# Design review: a nanobody against a YoeB-family toxin

The target is a YoeB-family toxin of a type II toxin-antitoxin system from Loigolactobacillus; the sequence used may be one domain of it. Every structure and every binding effect described here is computed, and none has been measured at the bench. Residues are numbered sequentially along each chain shown.

Target sequence: MGNFKVLEHHSITKQRTKLAQAQLLNIYEHILDQLADNPFTQNYQMELLEPRNKRPKTYSMRINNQHRVVYTVDKATKTVRVWSAWTHYEKTVKQLKQ

Starting nanobody, the first template: QVQLQESGGGLVQPGGSLRLSCAASGSTSSILGMGWYRQVPGKERELVATITSSGDTYFADSARGRFTISRGNAKNTVYLQMNNLKPEDTAVYYCWSRWYLGGYYTTWGQGTQVTVSS

In silico complex, binder last:
């Protein structure tokens, strides 16, 4: 399986603090491990987010019912970029559209 | 780069114990955590246990209470102590490492077979 490099957007630093306070940092880090191993698996209720014709495609994996890891994948460079881990799906989608 | 080598697998009777070892080499100062996954043929790999460089541990529900994970003195070796083994624990066990060098990566070992059978 490919070894993907995972890069966190700089805003994740504050979100990691919130995740730790909510006792969710462990599952977030396990999701990062999954992304580094295979970002296209169906684990963690992985979804392709709307709009599906936008490039790069945006995906999510669920931390819990409230929070998702939102990410994009560059296959050519084997790089995953994590854009958000604390924001609800609807809010994150609006931010990417802006 | 990080390389991993597992050892300690084998055949054991139900109720028995095994201790798996995993030695890391290469860019070992970059390691953020190590641990174990296991895989039954035809199924996806599943997490068993992890330990971070700071010593924090995590166990899957199937392992909690029966398995322990620890690090060697040099922090480049991890051990999985498996007690009260059940036939359901039969799998290939893979050592795994999370490491950081300009980004997060994972590395897998080659795997070691654990068979629990009477």
């Amino acid at each position: 399986m490919g070894n993907f490099k995972v890069l966190e957007h700089h805003s994740i630093t504050k979100q990691r603090t919130k995740l730790a306070q909510a006792q969710l940092l462990n599952i977030y880090e396990h999701i990062l491990d999954q992304l580094a191993d295979n970002p296209f698996t169906q684990n963690y209720q992985m979804e392709l987010l709307e709009p599906r014709n936008k490039r790069p495609k945006t995906y999510s994996m669920r931390i819990n019912n409230q929070h998702r890891v939102v990410y994009t994948v560059d296959k050519a460079t084997k790089t995953v970029r994590v854009w958000s881990a604390w924001t609800h799906y609807e809010k994150t989608v609006k931010q990417l559209k802006q | 780069q990080v390389q991993l080598q597992e050892s300690g697998g084998g055949l054991v009777q139900p109720g028995g114990s095994l201790r798996l070892s995993c030695a890391a080499s290469g860019s070992t100062s970059s390691i953020l955590g190590m641990g174990w996954y296991r895989q039954v043929p035809g199924k996806e790999r599943e997490l068993v246990a992890t330990i971070t460089s700071s010593g924090d541990t995590y166990f899957a529900d199937s392992a909690r209470g029966r398995f322990t994970i620890s690090r060697g003195n040099a922090k480049n070796t991890v051990y999985l102590q498996m007690n009260n083994l059940k036939p359901e624990d039969t799998a290939v066990y893979y050592c795994w490492s999370r490491w950081y060098l300009g980004g997060y990566y994972t590395t897998w070992g080659q795997g070691t077979q654990v068979t629990v059978s009477s």

## Trial 1: R98S

R98 sits in CDR3 of the nanobody. In the template it lies against E29 of the target and forms a salt bridge with D33, both on a target helix. The substitution puts a short, neutral serine there.

R98S is predicted to be severely harmful, so the template stays as it is. The model no longer places S98 against the target with any confidence. The likely reason is charge: serine cannot form a salt bridge with D33.

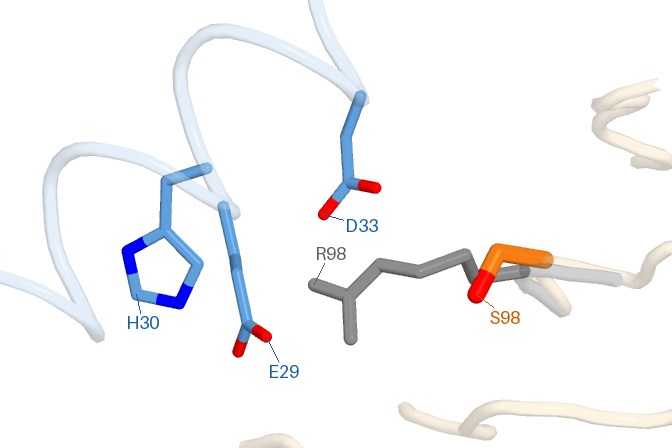
R98S on the binder, new side chain orange and old one gray, near target residues E29, H30 and D33 in blue. Only one of the repeated predictions is pictured each time, with dashes for its possible hydrogen bonds; the text counts only contacts that most of the models share.

## Trial 2: Y105W

Y105, further along CDR3, rests on K5 in a strand of the target. The substitution exchanges one aromatic side chain for a larger one.

By the score, this candidate is far inferior to the template, which is kept. No trustworthy placement of W105 comes out of the modelling. Tryptophan is still aromatic and could in principle cover K5, so the contacts do not explain the size of the loss.

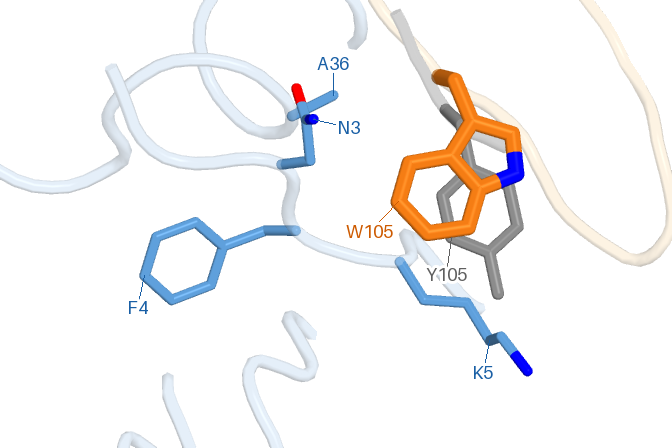
Y105W on the binder, with target residues N3, F4, K5 and A36.

## Trial 3: G102R

G102 is a CDR3 glycine that only grazes K5 and L7 of the target. The substitution gives this position a long, positively charged side chain.

The prediction is strongly harmful, and the template does not change. R102 has no reliable position in the model. Arginine brings both bulk and a positive charge close to K5, which is also positive, and either could plausibly be unwelcome.

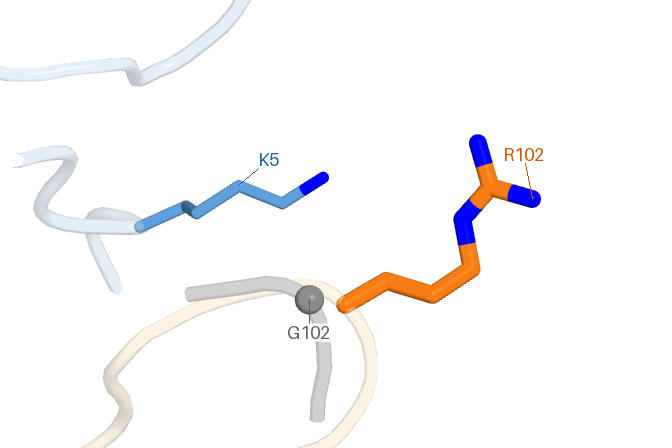
G102R on the binder, with target residue K5.

## Trial 4: Y104H + Y105D

Two neighbouring CDR3 tyrosines change together. Y104 pairs backbone to backbone with V6 of the target, lies against V6 and E8, and hydrogen-bonds to E8 and R16. Y105 rests on K5. Histidine replaces the first and aspartate the second.

Together the substitutions are predicted to be very harmful, and the template carries on without them. Neither new residue is placed with confidence. Both remove a tyrosine that touches the target, but the pair cannot show which loss matters more. Charge alone gives no obvious objection to D105, since its neighbour K5 is positive.

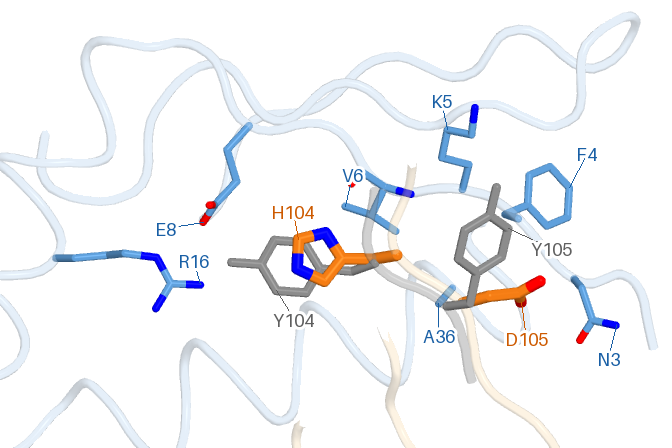
Y104H and Y105D on the binder, with target residues N3, F4, K5, V6, E8, R16 and A36.

## Trial 5: Y104G

Here Y104 changes alone. Its contacts in the template are those just described: the backbone pairing with V6, packing on V6 and E8, and hydrogen bonds to E8 and R16. Glycine takes away the whole side chain.

This candidate is far inferior by the score, and Y104 remains in the template. The model gives G104 no dependable pose. Glycine has no side chain with which to cover V6, which probably accounts for at least part of the loss.

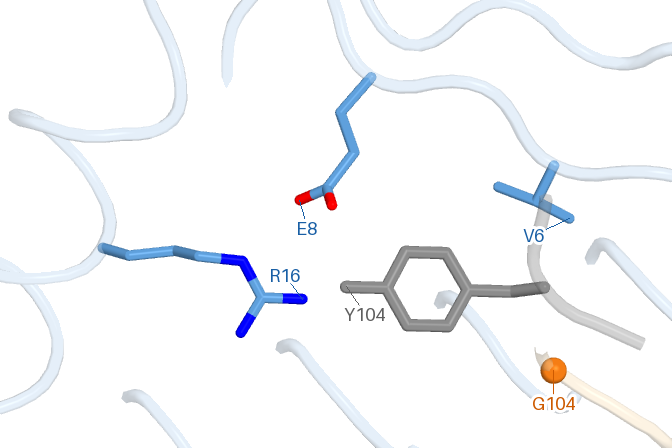
Y104G on the binder, with target residues V6, E8 and R16.

## Trial 6: Y105A + T106S

Y105 rests on K5, and its neighbour T106 packs against D33 and A36 on the target helix. Alanine replaces the tyrosine and serine replaces the threonine, so both side chains shrink.

The score drops heavily: the combination is predicted to be harmful, and the template is unchanged. Neither A105 nor S106 can be placed with confidence. Less side chain is available to cover the target at both positions, a plausible cause, though the pair does not say how the harm is divided.

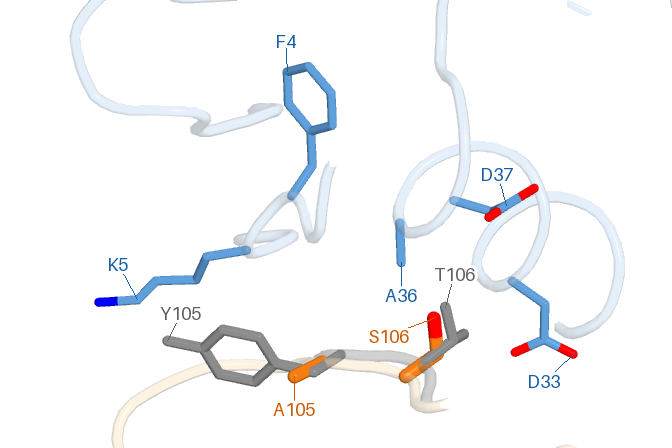
Y105A and T106S on the binder, with target residues F4, K5, D33, A36 and D37.

## Trial 7: T106V

T106 is now changed alone. It packs on D33 and A36 of the target, and valine keeps a similar size while swapping a hydroxyl for a methyl group.

T106V is predicted to be helpful, by a plain margin, and becomes part of the template. V106 still packs on D33 and A36, reaches D37 as well, and its backbone hydrogen-bonds to N3. The less polar side chain probably suits the small, nonpolar A36 better.

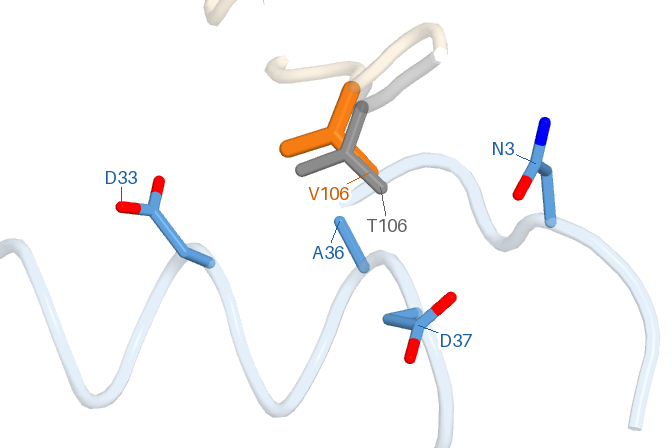
T106V on the binder, with target residues N3, D33, A36 and D37.

## Trial 8: G103A

G103 lies in CDR3 between G102 and Y104, with only slight contact to K5, V6 and L7 on the target strand. Alanine adds a single methyl group.

The substitution is predicted to be harmless: the score is about level, and G103 stays in the template. A103 does pack on K5 and L7, but that modest extra contact brings no visible gain. The site seems to have room for a very small side chain.

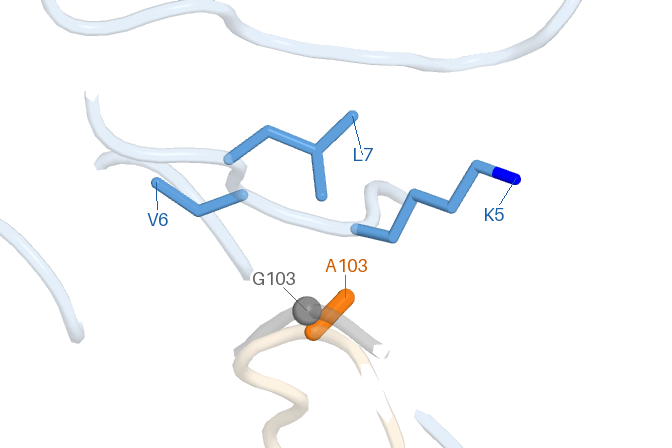
G103A on the binder, with target residues K5, V6 and L7.

## Trial 9: Y104R

In the current template, Y104 still pairs through its backbone with V6, and its side chain packs on V6 and L32 of the target. Arginine trades the aromatic ring for a long, positively charged chain.

Y104R is superior by the score, again by a plain margin, and is carried forward. R104 keeps the backbone pairing with V6 and the packing on L32. Its side chain forms salt bridges with E29 and D33 and hydrogen-bonds to the backbone of E29. These opposite charges probably outweigh the like charge of nearby R16.

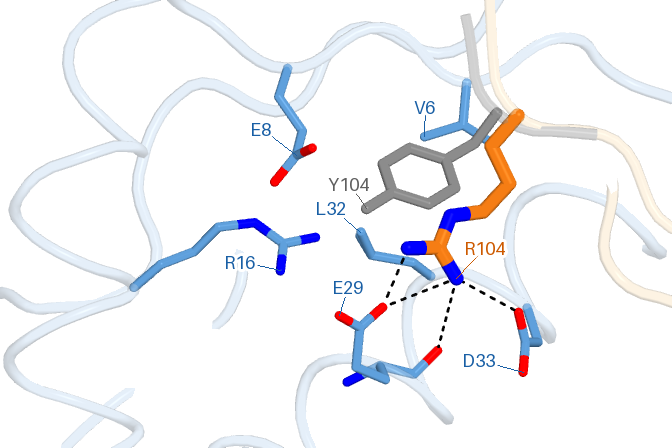
Y104R on the binder, with target residues V6, E8, R16, E29, L32 and D33.

## Trial 10: G103W

G103 still makes only slight contact with K5, V6 and L7. This time the substitution is the largest side chain available.

G103W is predicted to be highly harmful, and the template keeps its glycine. W103 does pack on K5, yet its neighbours suffer: R104 loses its backbone pairing with V6, Y105 its packing on K5, and V106 its contact with D37. The likely reason is size, with the tryptophan displacing better contacts around it.

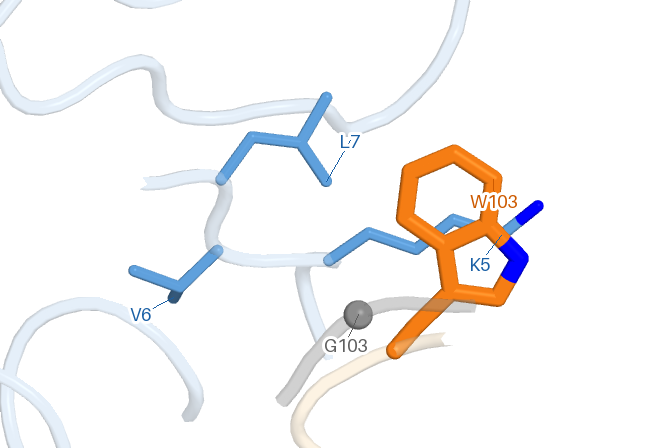
G103W on the binder, with target residues K5, V6 and L7.

## Trial 11: Y105W

The substitution from Trial 2 returns in a template that now carries T106V and Y104R. Here Y105 packs on both F4 and K5 of the target.

This time it is predicted to be harmless, scoring about the same, and Y105 is retained. W105 packs on F4 and K5 and also touches N3. One large aromatic appears able to stand in for the other here, so the earlier heavy loss depended on the surrounding template.

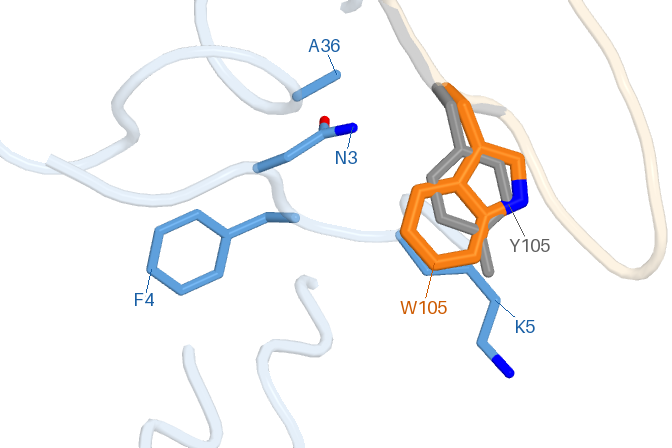
Y105W on the binder carrying T106V and Y104R, with target residues N3, F4, K5 and A36.

## Trial 12: G103D

G103 changes once more, now to a small but negatively charged residue. The glycine grazes K5, V6 and L7.

By the score the candidate is far inferior, and the template stands. D103 has no confident placement. A negative charge near the positive K5 might have been expected to suit, so the contacts do not explain this result.

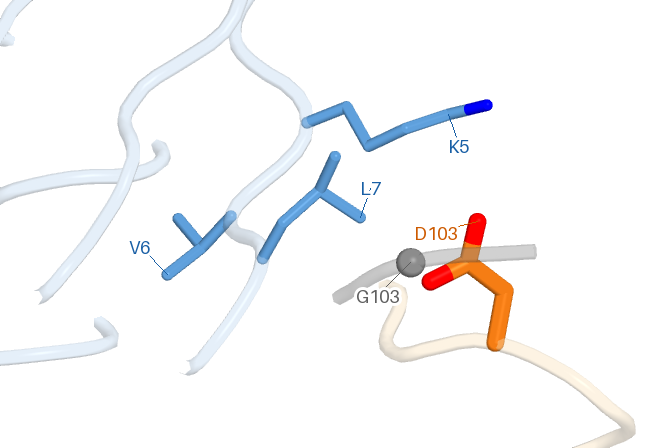
G103D on the binder, with target residues K5, V6 and L7.

## Trial 13: Y58F

Y58 belongs to CDR2 and packs on H30 of the target. Phenylalanine keeps the ring and drops only the hydroxyl.

No real change is predicted; the substitution is harmless, and the template keeps Y58. F58 packs on H30 just as the tyrosine does, which suggests that the ring makes the contact and the hydroxyl is dispensable.

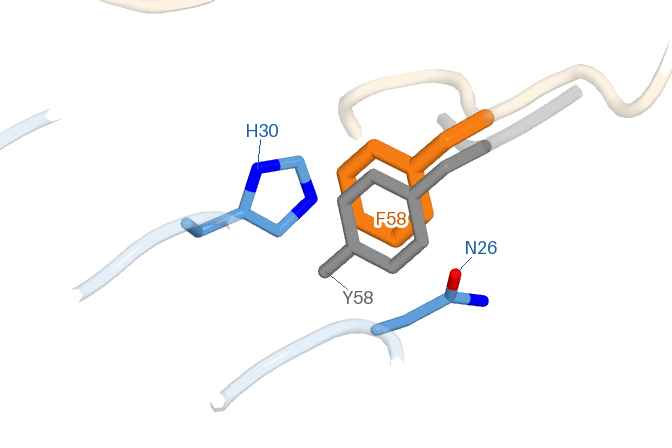
Y58F on the binder, with target residues N26 and H30.

## Trial 14: Y105R

Y105 packs on F4 and K5 of the target. Arginine removes the aromatic ring but retains a long side chain, now with a positive charge.

The two versions come out about level, so Y105R is predicted to be harmless and Y105 remains. R105 still packs on K5, despite the like charges, but no longer on F4. Its length probably preserves enough coverage to offset the awkward charge.

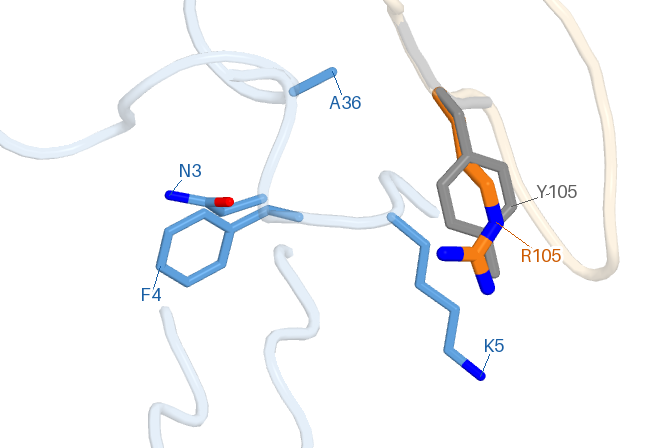
Y105R on the binder, with target residues N3, F4, K5 and A36.

## Trial 15: G102T

G102 makes only slight contact with K5 and L7. Threonine is a modest, uncharged addition.

G102T is predicted to be harmless, with a score close to the template's, and is not adopted. T102 touches K5 and L7 as lightly as the glycine did. A small neutral side chain seems to fit without contributing anything.

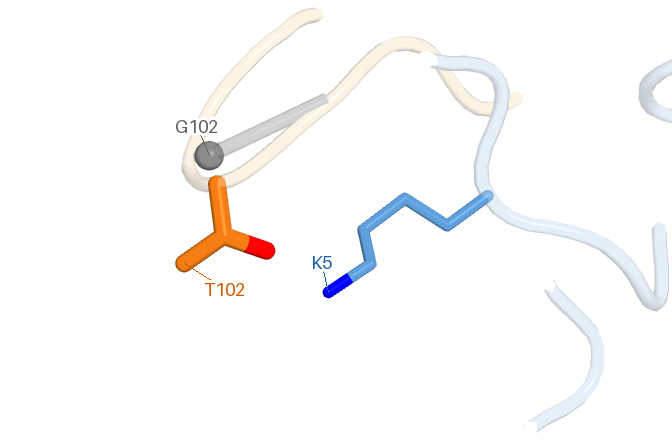
G102T on the binder, with target residue K5.

## Trial 16: Y58L + R98L

Y58 in CDR2 packs on H30, while R98 in CDR3 holds its salt bridge with D33 of the target. Leucine replaces both.

The combination is predicted to be severely harmful, and neither substitution enters the template. L58 and L98 both lack a dependable pose. Uncharged leucine cannot keep the salt bridge to D33, a likely contributor, but Y58L is never tested alone and its share remains open.

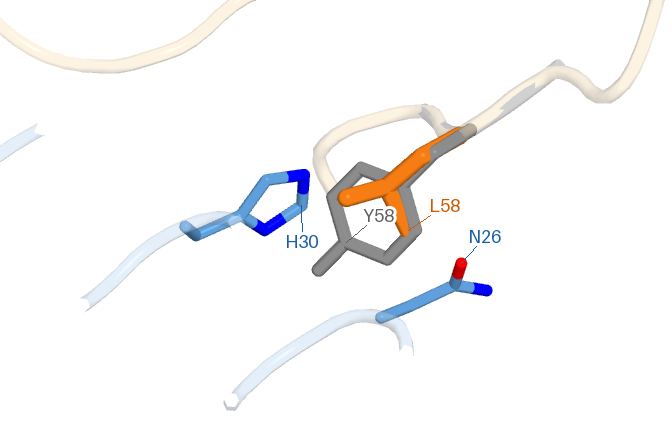
Y58L on the binder, from the candidate that also carries R98L, with target residues N26 and H30.

## Trial 17: G33V + W99Y

G33 is in CDR1 and W99 in CDR3, and neither has a steady contact with the target. Valine adds bulk at the first position; tyrosine replaces one aromatic with another at the second.

The candidate is far superior by the score, and both substitutions join the template. V33 and Y99 still have no steady target contact, so the interface does not explain the gain. An effect within the nanobody itself is possible, but the pair does not reveal which substitution is responsible.

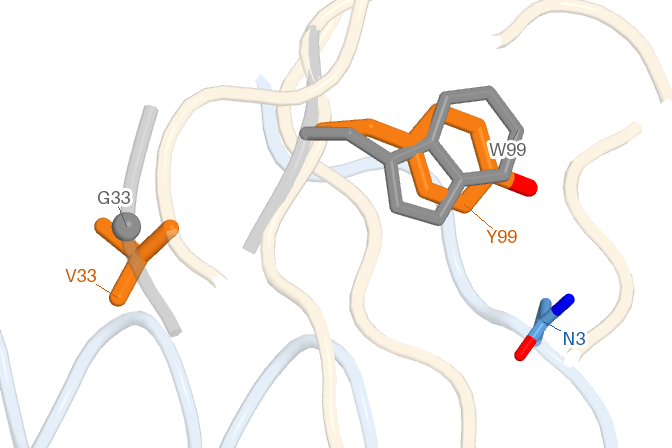
G33V and W99Y on the binder, with target residue N3.

## Trial 18: Y99F + Y105W

Y99, now in the template, makes no steady contact with the target, while Y105 packs on F4 and K5. Phenylalanine removes a hydroxyl at the first position and tryptophan enlarges the aromatic at the second.

Together they are predicted to be very harmful, and the template is untouched. The whole pose shifts: W105 only brushes N3, and F99 still has no steady contact. Y105W alone was harmless in Trial 11, though before G33V and W99Y were present. Suspicion therefore falls on Y99F or on the combination, without settling it.

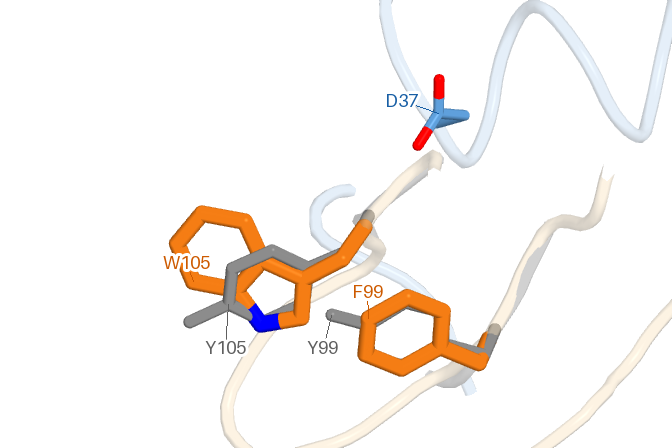
Y99F and Y105W on the binder, with target residue D37.

## Trial 19: Y105S

Y105 packs on F4 and K5 of the target. Serine leaves only a short polar side chain in its place.

Y105S is plainly inferior by the score, and the template keeps its tyrosine. S105 makes only slight contact with F4, K5 and A36. Elsewhere the backbone of the binder's L101 gains a hydrogen bond to K5, but this does not make up the difference. Serine is probably too short to cover the strand.

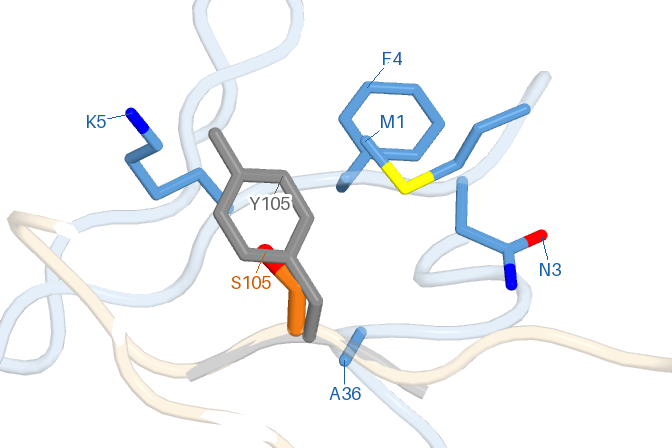
Y105S on the binder, with target residues M1, N3, F4, K5 and A36.

## The best candidate

The best candidate is the template set in Trial 17. It carries G33V, W99Y, Y104R and T106V, and scores far above the starting nanobody, with a confidently predicted interface.

Final nanobody: QVQLQESGGGLVQPGGSLRLSCAASGSTSSILVMGWYRQVPGKERELVATITSSGDTYFADSARGRFTISRGNAKNTVYLQMNNLKPEDTAVYYCWSRYYLGGRYVTWGQGTQVTVSS

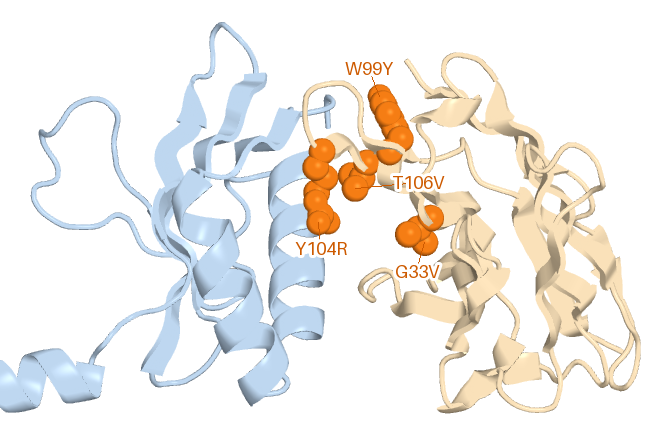
The whole complex, target pale blue and binder pale orange, with the side chains that differ from the start as orange spheres.

## What this target wants from a binder

The predictions favor a CDR3 that brings positive charge to the target helix holding E29, D33 and D37, while covering the neighbouring strand around K5 and V6.

At 98, keep arginine. It bridges D33, and serine alone is heavily penalized; the leucine result agrees but came with Y58L. At 104, arginine is preferred to tyrosine because it reaches both E29 and D33, while glycine fares very badly. At 106, valine improves on threonine against A36 and its neighbours.

Position 105 needs reach more than one exact chemistry. Tyrosine, tryptophan and arginine score alike in the template of Trials 11 and 14, whereas serine falls short later. Tryptophan is still a risk, since it fails in the starting template and again alongside Y99F.

The glycines at 102 and 103 are best left small and neutral. Threonine is tolerated at 102 and alanine at 103, but arginine at 102 and tryptophan or aspartate at 103 are strongly disfavored. At 58, an aromatic ring is enough to rest on H30.

W96, which packs on D33, and W108, which hydrogen-bonds to D37, are never varied, so their importance is unproven. Finally, residues away from the interface deserve attention: G33V and W99Y together bring the largest predicted gain without steadily touching the target. Until they are separated, the safest course is to keep both.